# Mutations in a minibinder against an EthD family reductase

Target, an EthD family reductase: MVKLVAMYGMPRDPRHFDRYYRDVHVPLARKIPDLRRFTIHKVVGSPQEGESPYYCLTEVYWDDLPTAHKALASPGGRASYNDVPNYATGGVTFVFAEVEDIPLSAGAPLRGGRRPRTAKARTAASRAAKPRTRSDATRRRSTKRSRPSRA

Starting design, a 92-residue minibinder: SELEELEKKKKELEEERKKAEEKLEKIEDLEEAKKFLKEKAKELGKEYMVIMREFAIGYAENKKELLDMLNTLYKMALNKIENAIEKAKKKQ

Predicted structure:
Amino acid sequence: MVKLVAMYGMPRDPRHFDRYYRDVHVPLARKIPDLRRFTIHKVVGSPQEGESPYYCLTEVYWDDLPTAHKALASPGGRASYNDVPNYATGGVTFVFAEVEDIPLSAGAPLRGGRRPRTAKARTAASRAAKPRTRSDATRRRSTKRSRPSRA
Amino acid sequence: SELEELEKKKKELEEERKKAEEKLEKIEDLEEAKKFLKEKAKELGKEYMVIMREFAIGYAENKKELLDMLNTLYKMALNKIENAIEKAKKKQ
């Protein structure tokens, strides 16, 4: 799994950034194909020095780097890129990163079938969430990608 | 002064944008135009290279899309300079 991390500097108008990003940019970014996860991280402070150099971090996830590259090159990816200057007045830095989950022993599995939250919500969520993330989800999006030879 | 240097950089960037736009419009071969825009993205800042270099620019289907991307790159760079100018003015 890979992610694209956007590190936004302090915008001229933080309220405009927040409203525009949520109301305009997020709908555009949702049209990027094959996203696995999309998270917004408002910077709430820094233990380092005075003000953080970053106002907001955002992360978008794909299964692998080739998938991410193809998705960003799509019409949805281009629309998202072209929108960035409309809110990112403090600048932005982009990086791709590989994601590796490090197992934490403190959360040892609870045997005996107890689920962590609401059993009712978990049942619905598990039907909706799991299998689509692998090749199956990619295939459904791939039918859209039987793209015309636009190149 | 810092402010004077930043304002000079802003003016130079606006002039560079106009020259780059004119040059891009004159490049007839689409693949050559893509290469030109990729080099401009690199010159404007490393932070833009990851998304734009090969993937967004490489899939552009026409010159208009490349001109839109060029405008986007320069708007990002101008936003950064304008922010620095505003910050420098507050130090006065």

The site combined helices, strands and loops of the target. In the starting design, a binder loop lay against target L4, Y81 and F94, and binder helix 3 met target H69 and A73. Binder helix 4 ran along the target from R78 to T89 and also reached target R12. All structures were computed, and each mutation's effect was inferred from those predictions rather than measured.

## Round 1: E65D+N83V

E65D+N83V, both in helix 4, left predicted binding about the same, and neither was kept. The shorter aspartate lost the salt bridge that E65 had made with target R78. Valine replaced a hydrogen bond to the backbone of target T89 with packing against target G90. The binder shifted, gaining some contacts and losing another, so the effects may have cancelled.

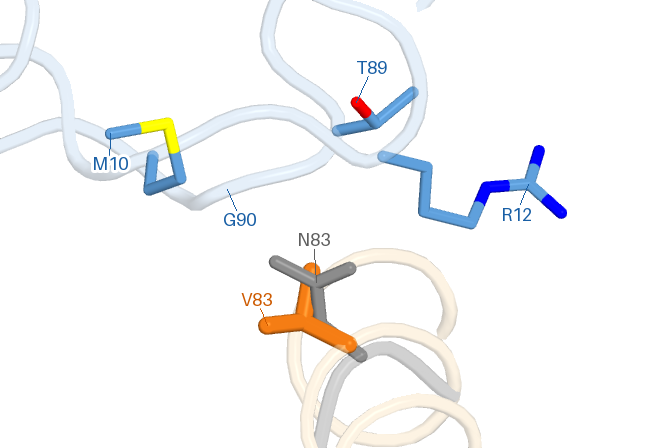
N83V near target M10, R12, T89 and G90, with the old side chain gray, the new one orange and target residues blue. Only one of the repeated predictions is pictured each time, with dashes for its possible hydrogen bonds; the text follows the consensus of the predictions, so the two can differ.

## Round 2: M76I+N83Y

With M76I+N83Y in helix 4, predicted binding was much weaker, and the starting design was retained. M76 had rested against target V84 and P85, and N83 had bonded to the backbone of target T89. The mutant could not be placed reliably. Either the branched isoleucine or the bulky tyrosine may have fitted poorly.

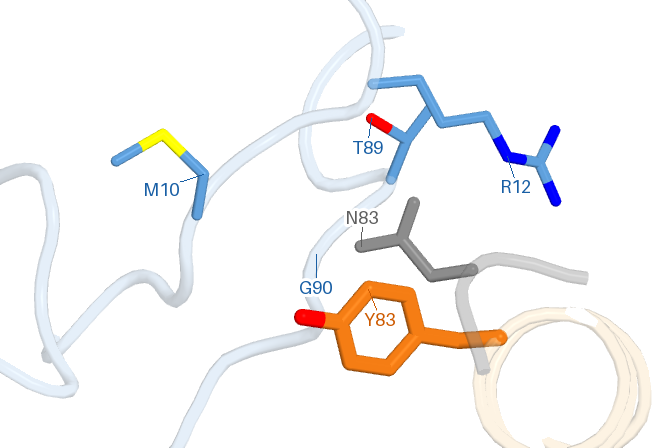
N83Y with target M10, R12, T89 and G90.

## Round 3: R53F

The loop mutation R53F gave a much better predicted binder, which became the best design so far. Arginine had made no consistent contact, whereas phenylalanine packed against target Y81, suggesting that this aromatic surface suited a nonpolar ring. As the binder shifted, M52 took over from I51 against target F94, and binder K75 lost its hydrogen bond to target N86.

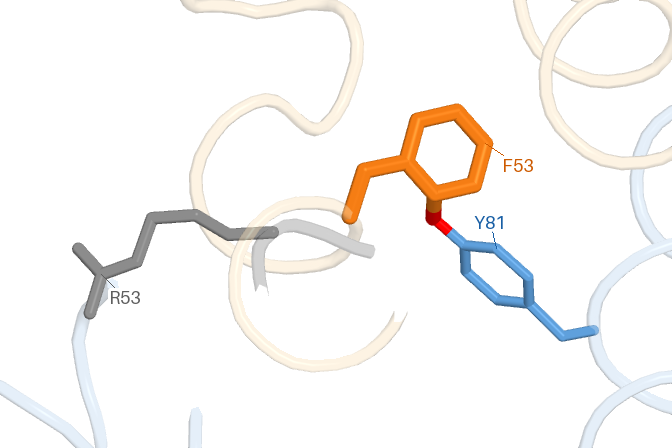
R53F beside target Y81.

## Round 4: M52Y+K75Y

M52Y+K75Y made predicted binding much weaker and was discarded. Loop residue M52 had contacted target Y81 and F94, while K75 in helix 4 had lain against target P85. Rigid rings may have been hard to accommodate in place of flexible chains, but no dependable binding arrangement emerged, and neither tyrosine could be singled out.

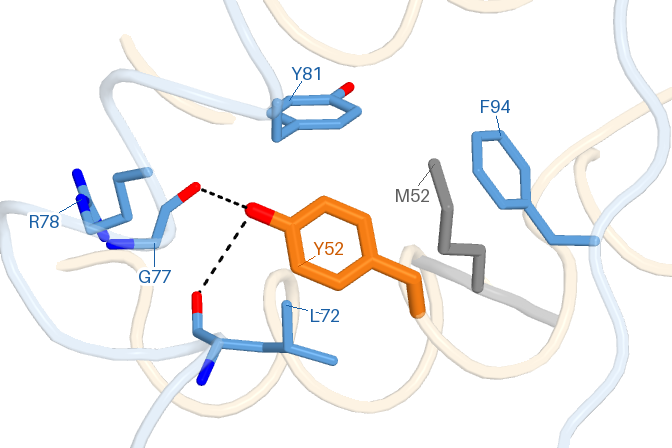
M52Y among target L72, G77, R78, Y81 and F94.

## Round 5: I51T

After I51T in the loop, predicted binding was essentially unchanged, so isoleucine stayed. I51 had no persistent contact in the best design so far. T51 touched target F94 and made a backbone hydrogen bond to target Y81. The binder also moved, bringing F53 against target L72 and F94 while M52 left target F94, all without net benefit.

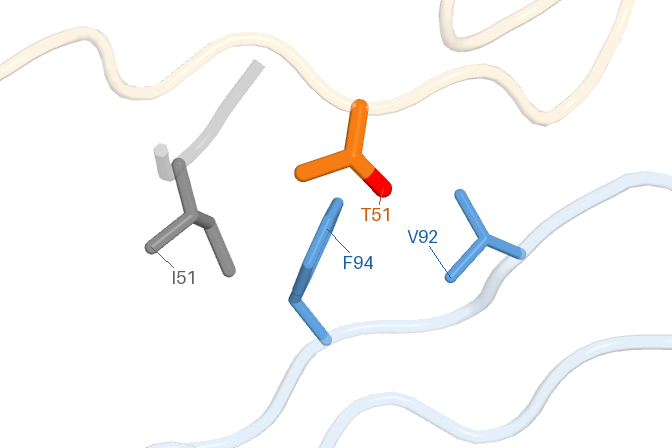
I51T near target V92 and F94, with the old binder laid onto the new pose.

## Round 6: F53L+E54Q

F53L+E54Q produced a poorer predicted binder and was dropped. Leucine still met target Y81, and position 54 in helix 3 had no lasting contact before or after. Leucine may have covered the tyrosine less well than a flat ring, although removing the charge at 54 could also have mattered.

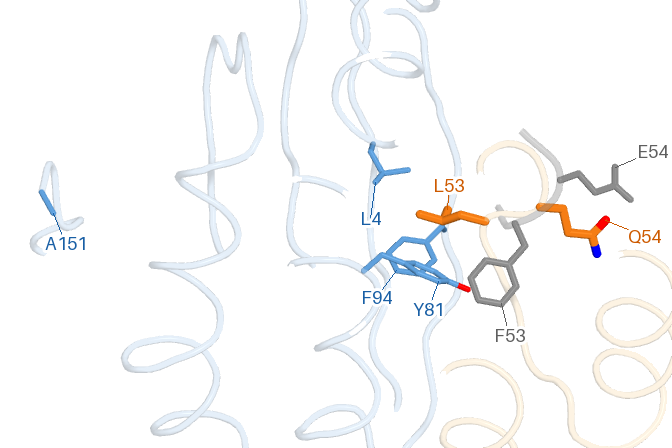
F53L+E54Q with target L4, Y81, F94 and A151.

## Round 7: M49G

M49G, in the loop, made little difference to predicted binding and was not retained. Glycine gave up the methionine's packing against target Y81 and F94. In the shifted complex, binder I51 engaged those same residues and binder F53 reached target L72, which may have compensated.

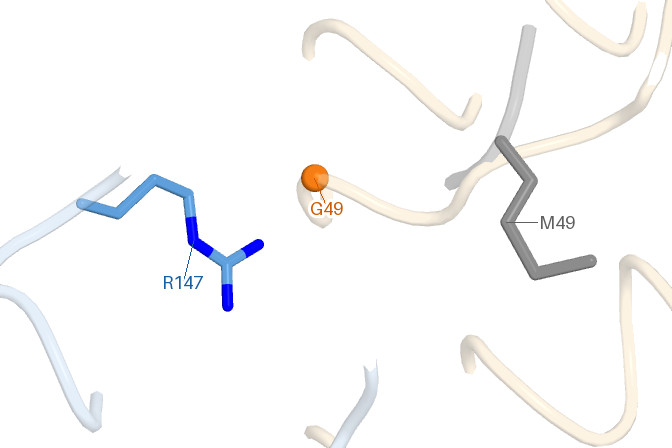
M49G and target R147, with the old binder superimposed on the new pose.

## Round 8: K75Q

K75Q in helix 4 led to weaker predicted binding, and lysine was kept. Both side chains lay against target P85, and a shift added contact between binder M69 and target R78. These contacts did not explain the decline, though the lost positive charge was a possible factor.

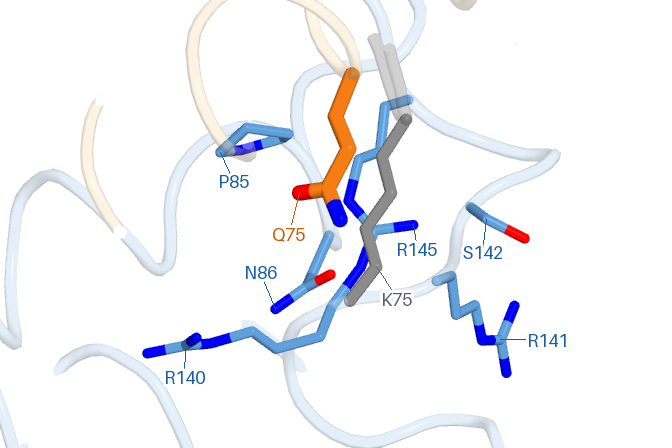
K75Q with target P85, N86, R140, R141, S142 and R145.

## Round 9: I51E

With I51E in the loop, predicted binding was stronger, and the mutation joined R53F in the best design so far. Where isoleucine had lacked a steady partner, E51 made a backbone hydrogen bond to target Y81, packed against target T93 and bonded to the backbone of target F94. Binder F53 gained target L72 and F94, and binder A56 met target A73. I51T had caused a similar rearrangement without benefit, so the gain plausibly came from glutamate's own contacts along the target strand.

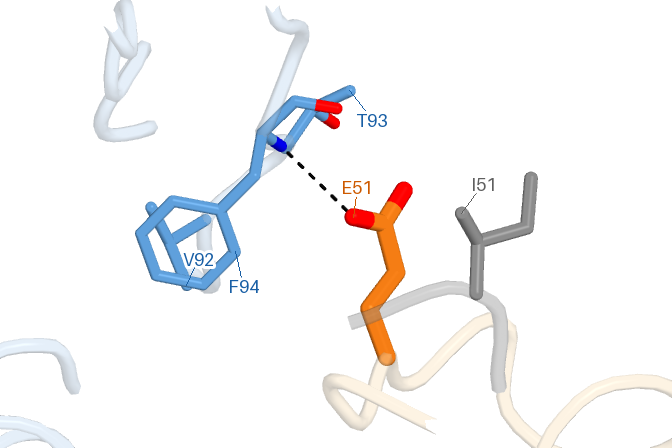
I51E beside target V92, T93 and F94, with the old binder laid onto the new pose.

## Round 10: D68E

D68E in helix 4 was neutral for predicted binding and was not adopted. Both residues only grazed target N82, so lengthening the side chain while keeping its charge added no real contact.

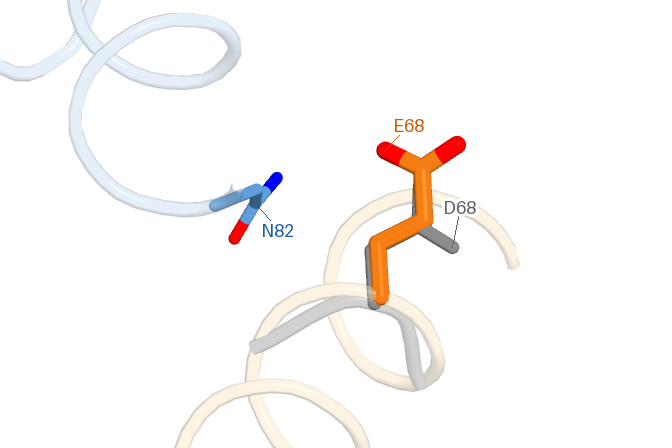
D68E near target N82.

## Round 11: F53L+E86A

The F53L+E86A variant was a poorer predicted binder and was set aside. In the loop, F53 had contacted target L4, L72, Y81 and F94, of which leucine kept only Y81. Binder E51 also lost its bond to the backbone of target F94. In helix 4, alanine removed the contact of E86 with target R12. The result agreed with round 6, but again leucine was not tested alone.

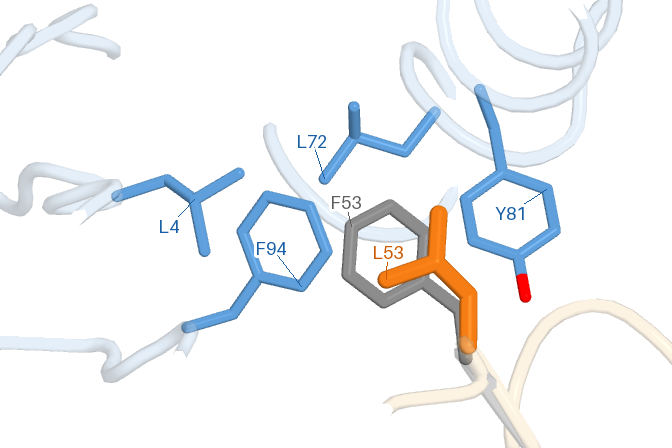
F53L among target L4, L72, Y81 and F94.

## Round 12: K75R+N83L

K75R+N83L in helix 4 gave stronger predicted binding, and both mutations were carried forward. Arginine preserved the positive charge and the packing against target P85 while adding a hydrogen bond to target N86. Leucine exchanged the bond to the backbone of target T89 for contact with target G90, whose lack of a side chain may have let it approach closely. Binder N79 also gained a bond to the backbone of target A88. The credit could not be divided between the mutations.

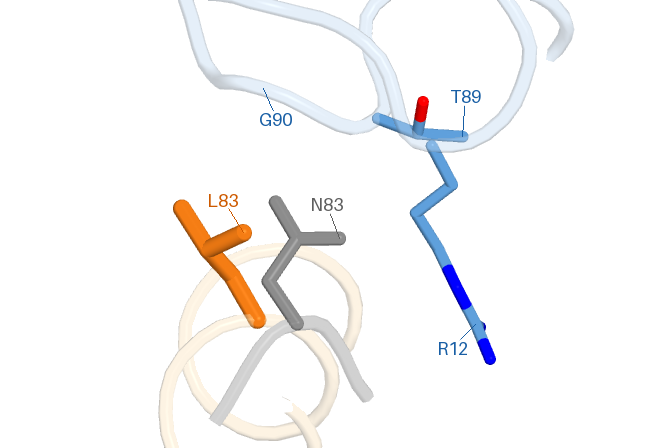
N83L with target R12, T89 and G90.

## Round 13: N79Q

N79Q in helix 4 made the design a much poorer predicted binder and was rejected. Asparagine had bonded to the backbone at target P85 and A88 and packed against target T89. Glutamine engaged only target P85. Its extra methylene probably carried the amide out of position to bridge this stretch of backbone.

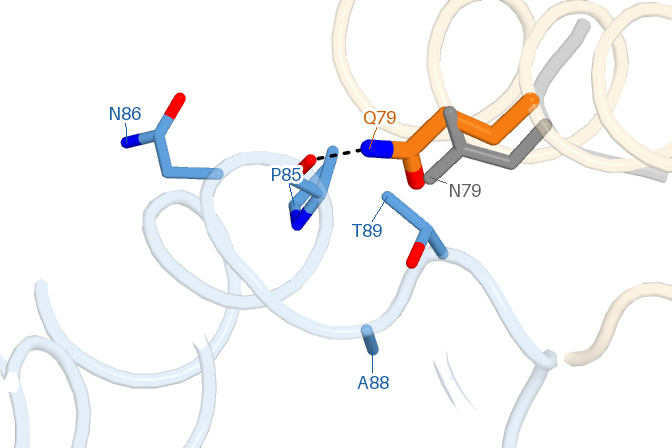
N79Q beside target P85, N86, A88 and T89.

## Round 14: M52L+L83N

M52L+L83N, which altered the loop and restored the original residue 83, left predicted binding much weaker. Neither was kept. L52 contacted target F94 as well as Y81, but the binder shifted: E51 lost its hydrogen bonds to both residues, and F53 left target L72. N83 only brushed the area around target G90, where leucine had packed. Either the disturbed loop or the looser helix contact could have been responsible.

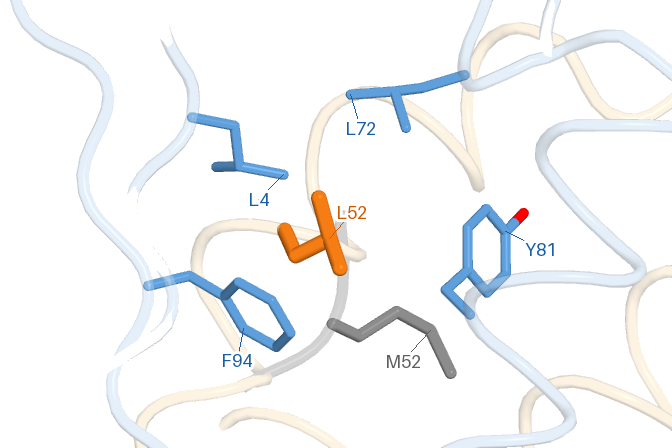
M52L with target L4, L72, Y81 and F94.

## Round 15: F53P

For F53P, predicted binding was weaker, so phenylalanine remained. Proline still touched target Y81 but did not reach target L72 or F94. This single mutation supported the value of a large ring here, although proline may also have constrained the loop backbone.

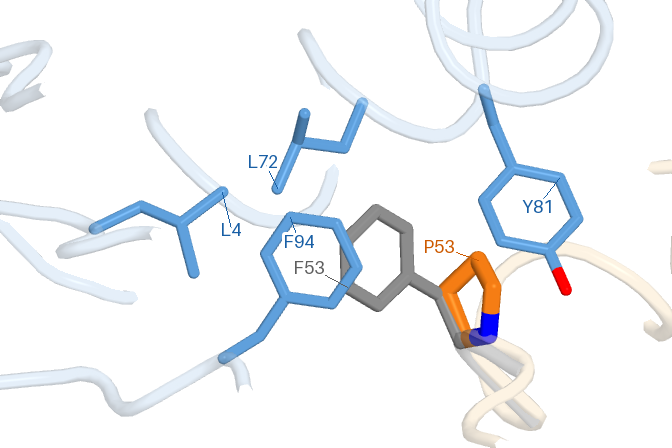
F53P among target L4, L72, Y81 and F94.

## Round 16: F55L+N79D

F55L+N79D yielded a much poorer predicted binder and was discarded. F55 in helix 3 had packed against target H69, L72 and F96, and N79 in helix 4 had bonded to the backbone of target P85 and A88. The mutant's position on the target was uncertain. Leucine offers less surface than phenylalanine, and a charged aspartate side chain cannot donate hydrogen bonds to backbone carbonyls, so either could have contributed.

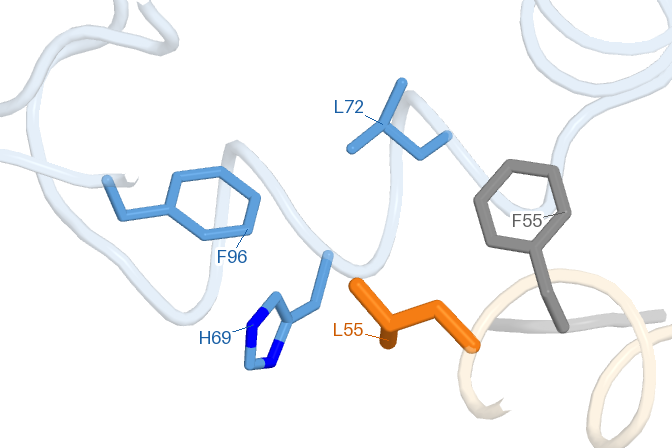
F55L with target H69, L72 and F96.

## Round 17: E51N+L73V

E51N+L73V resulted in weaker predicted binding and was not kept. In the loop, N51 preserved the hydrogen bonds to target Y81 and F94 but packed against target F94 instead of T93. Position 73 in helix 4 only skimmed target Y81 with either residue. Glutamate's length or charge may have mattered, or valine may have suited the helix less well.

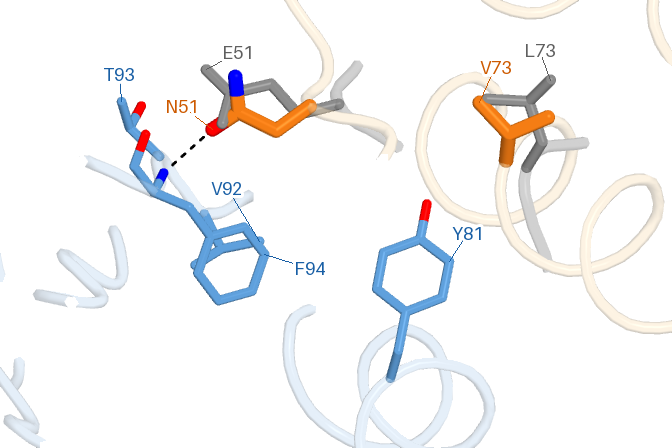
E51N+L73V with target Y81, V92, T93 and F94.

## Final design

The best design overall carried I51E+R53F+K75R+N83L. It was a much better predicted binder than the starting design, and its interface was modelled with confidence.

Final sequence: SELEELEKKKKELEEERKKAEEKLEKIEDLEEAKKFLKEKAKELGKEYMVEMFEFAIGYAENKKELLDMLNTLYRMALNKIELAIEKAKKKQ

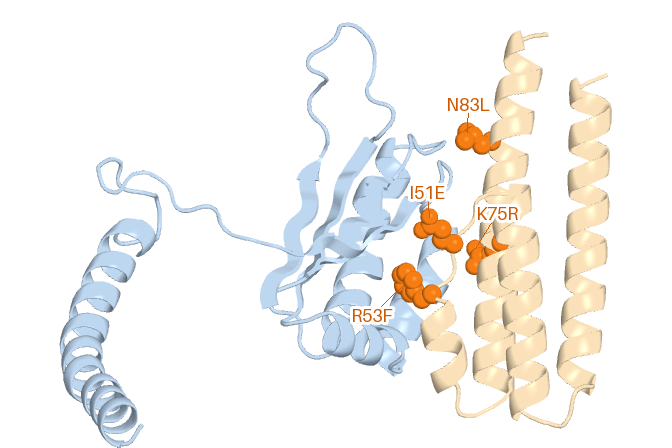
The whole final complex, with the target pale blue, the binder pale orange and side chains that differ from the start as orange spheres.

## What this target wants from a binder

In the binder loop, the predictions favored phenylalanine at 53, spanning target L72, Y81 and F94, and glutamate at 51, lying along target T93 and F94. Binder M52 and F55 extended the nonpolar contact, although both were changed only alongside other mutations.

In helix 4, the predictions favored asparagine at 79, whose short amide bridged the backbone of target P85 and A88. They also favored arginine at 75, against target P85 and N86, together with leucine at 83, against target G90. Binder T72 and M76 covered the target between Y81 and P85. Acidic residues flanked this region, with binder E65 paired to target R78 and binder E82 and E86 to target R12.

The predictions argued most directly against glutamine at binder position 79 or 75 and proline at 53. Leucine at 53 and replacements at 52, 55 or 76 also accompanied weaker predicted binding, but only in double mutants, which left their individual effects uncertain.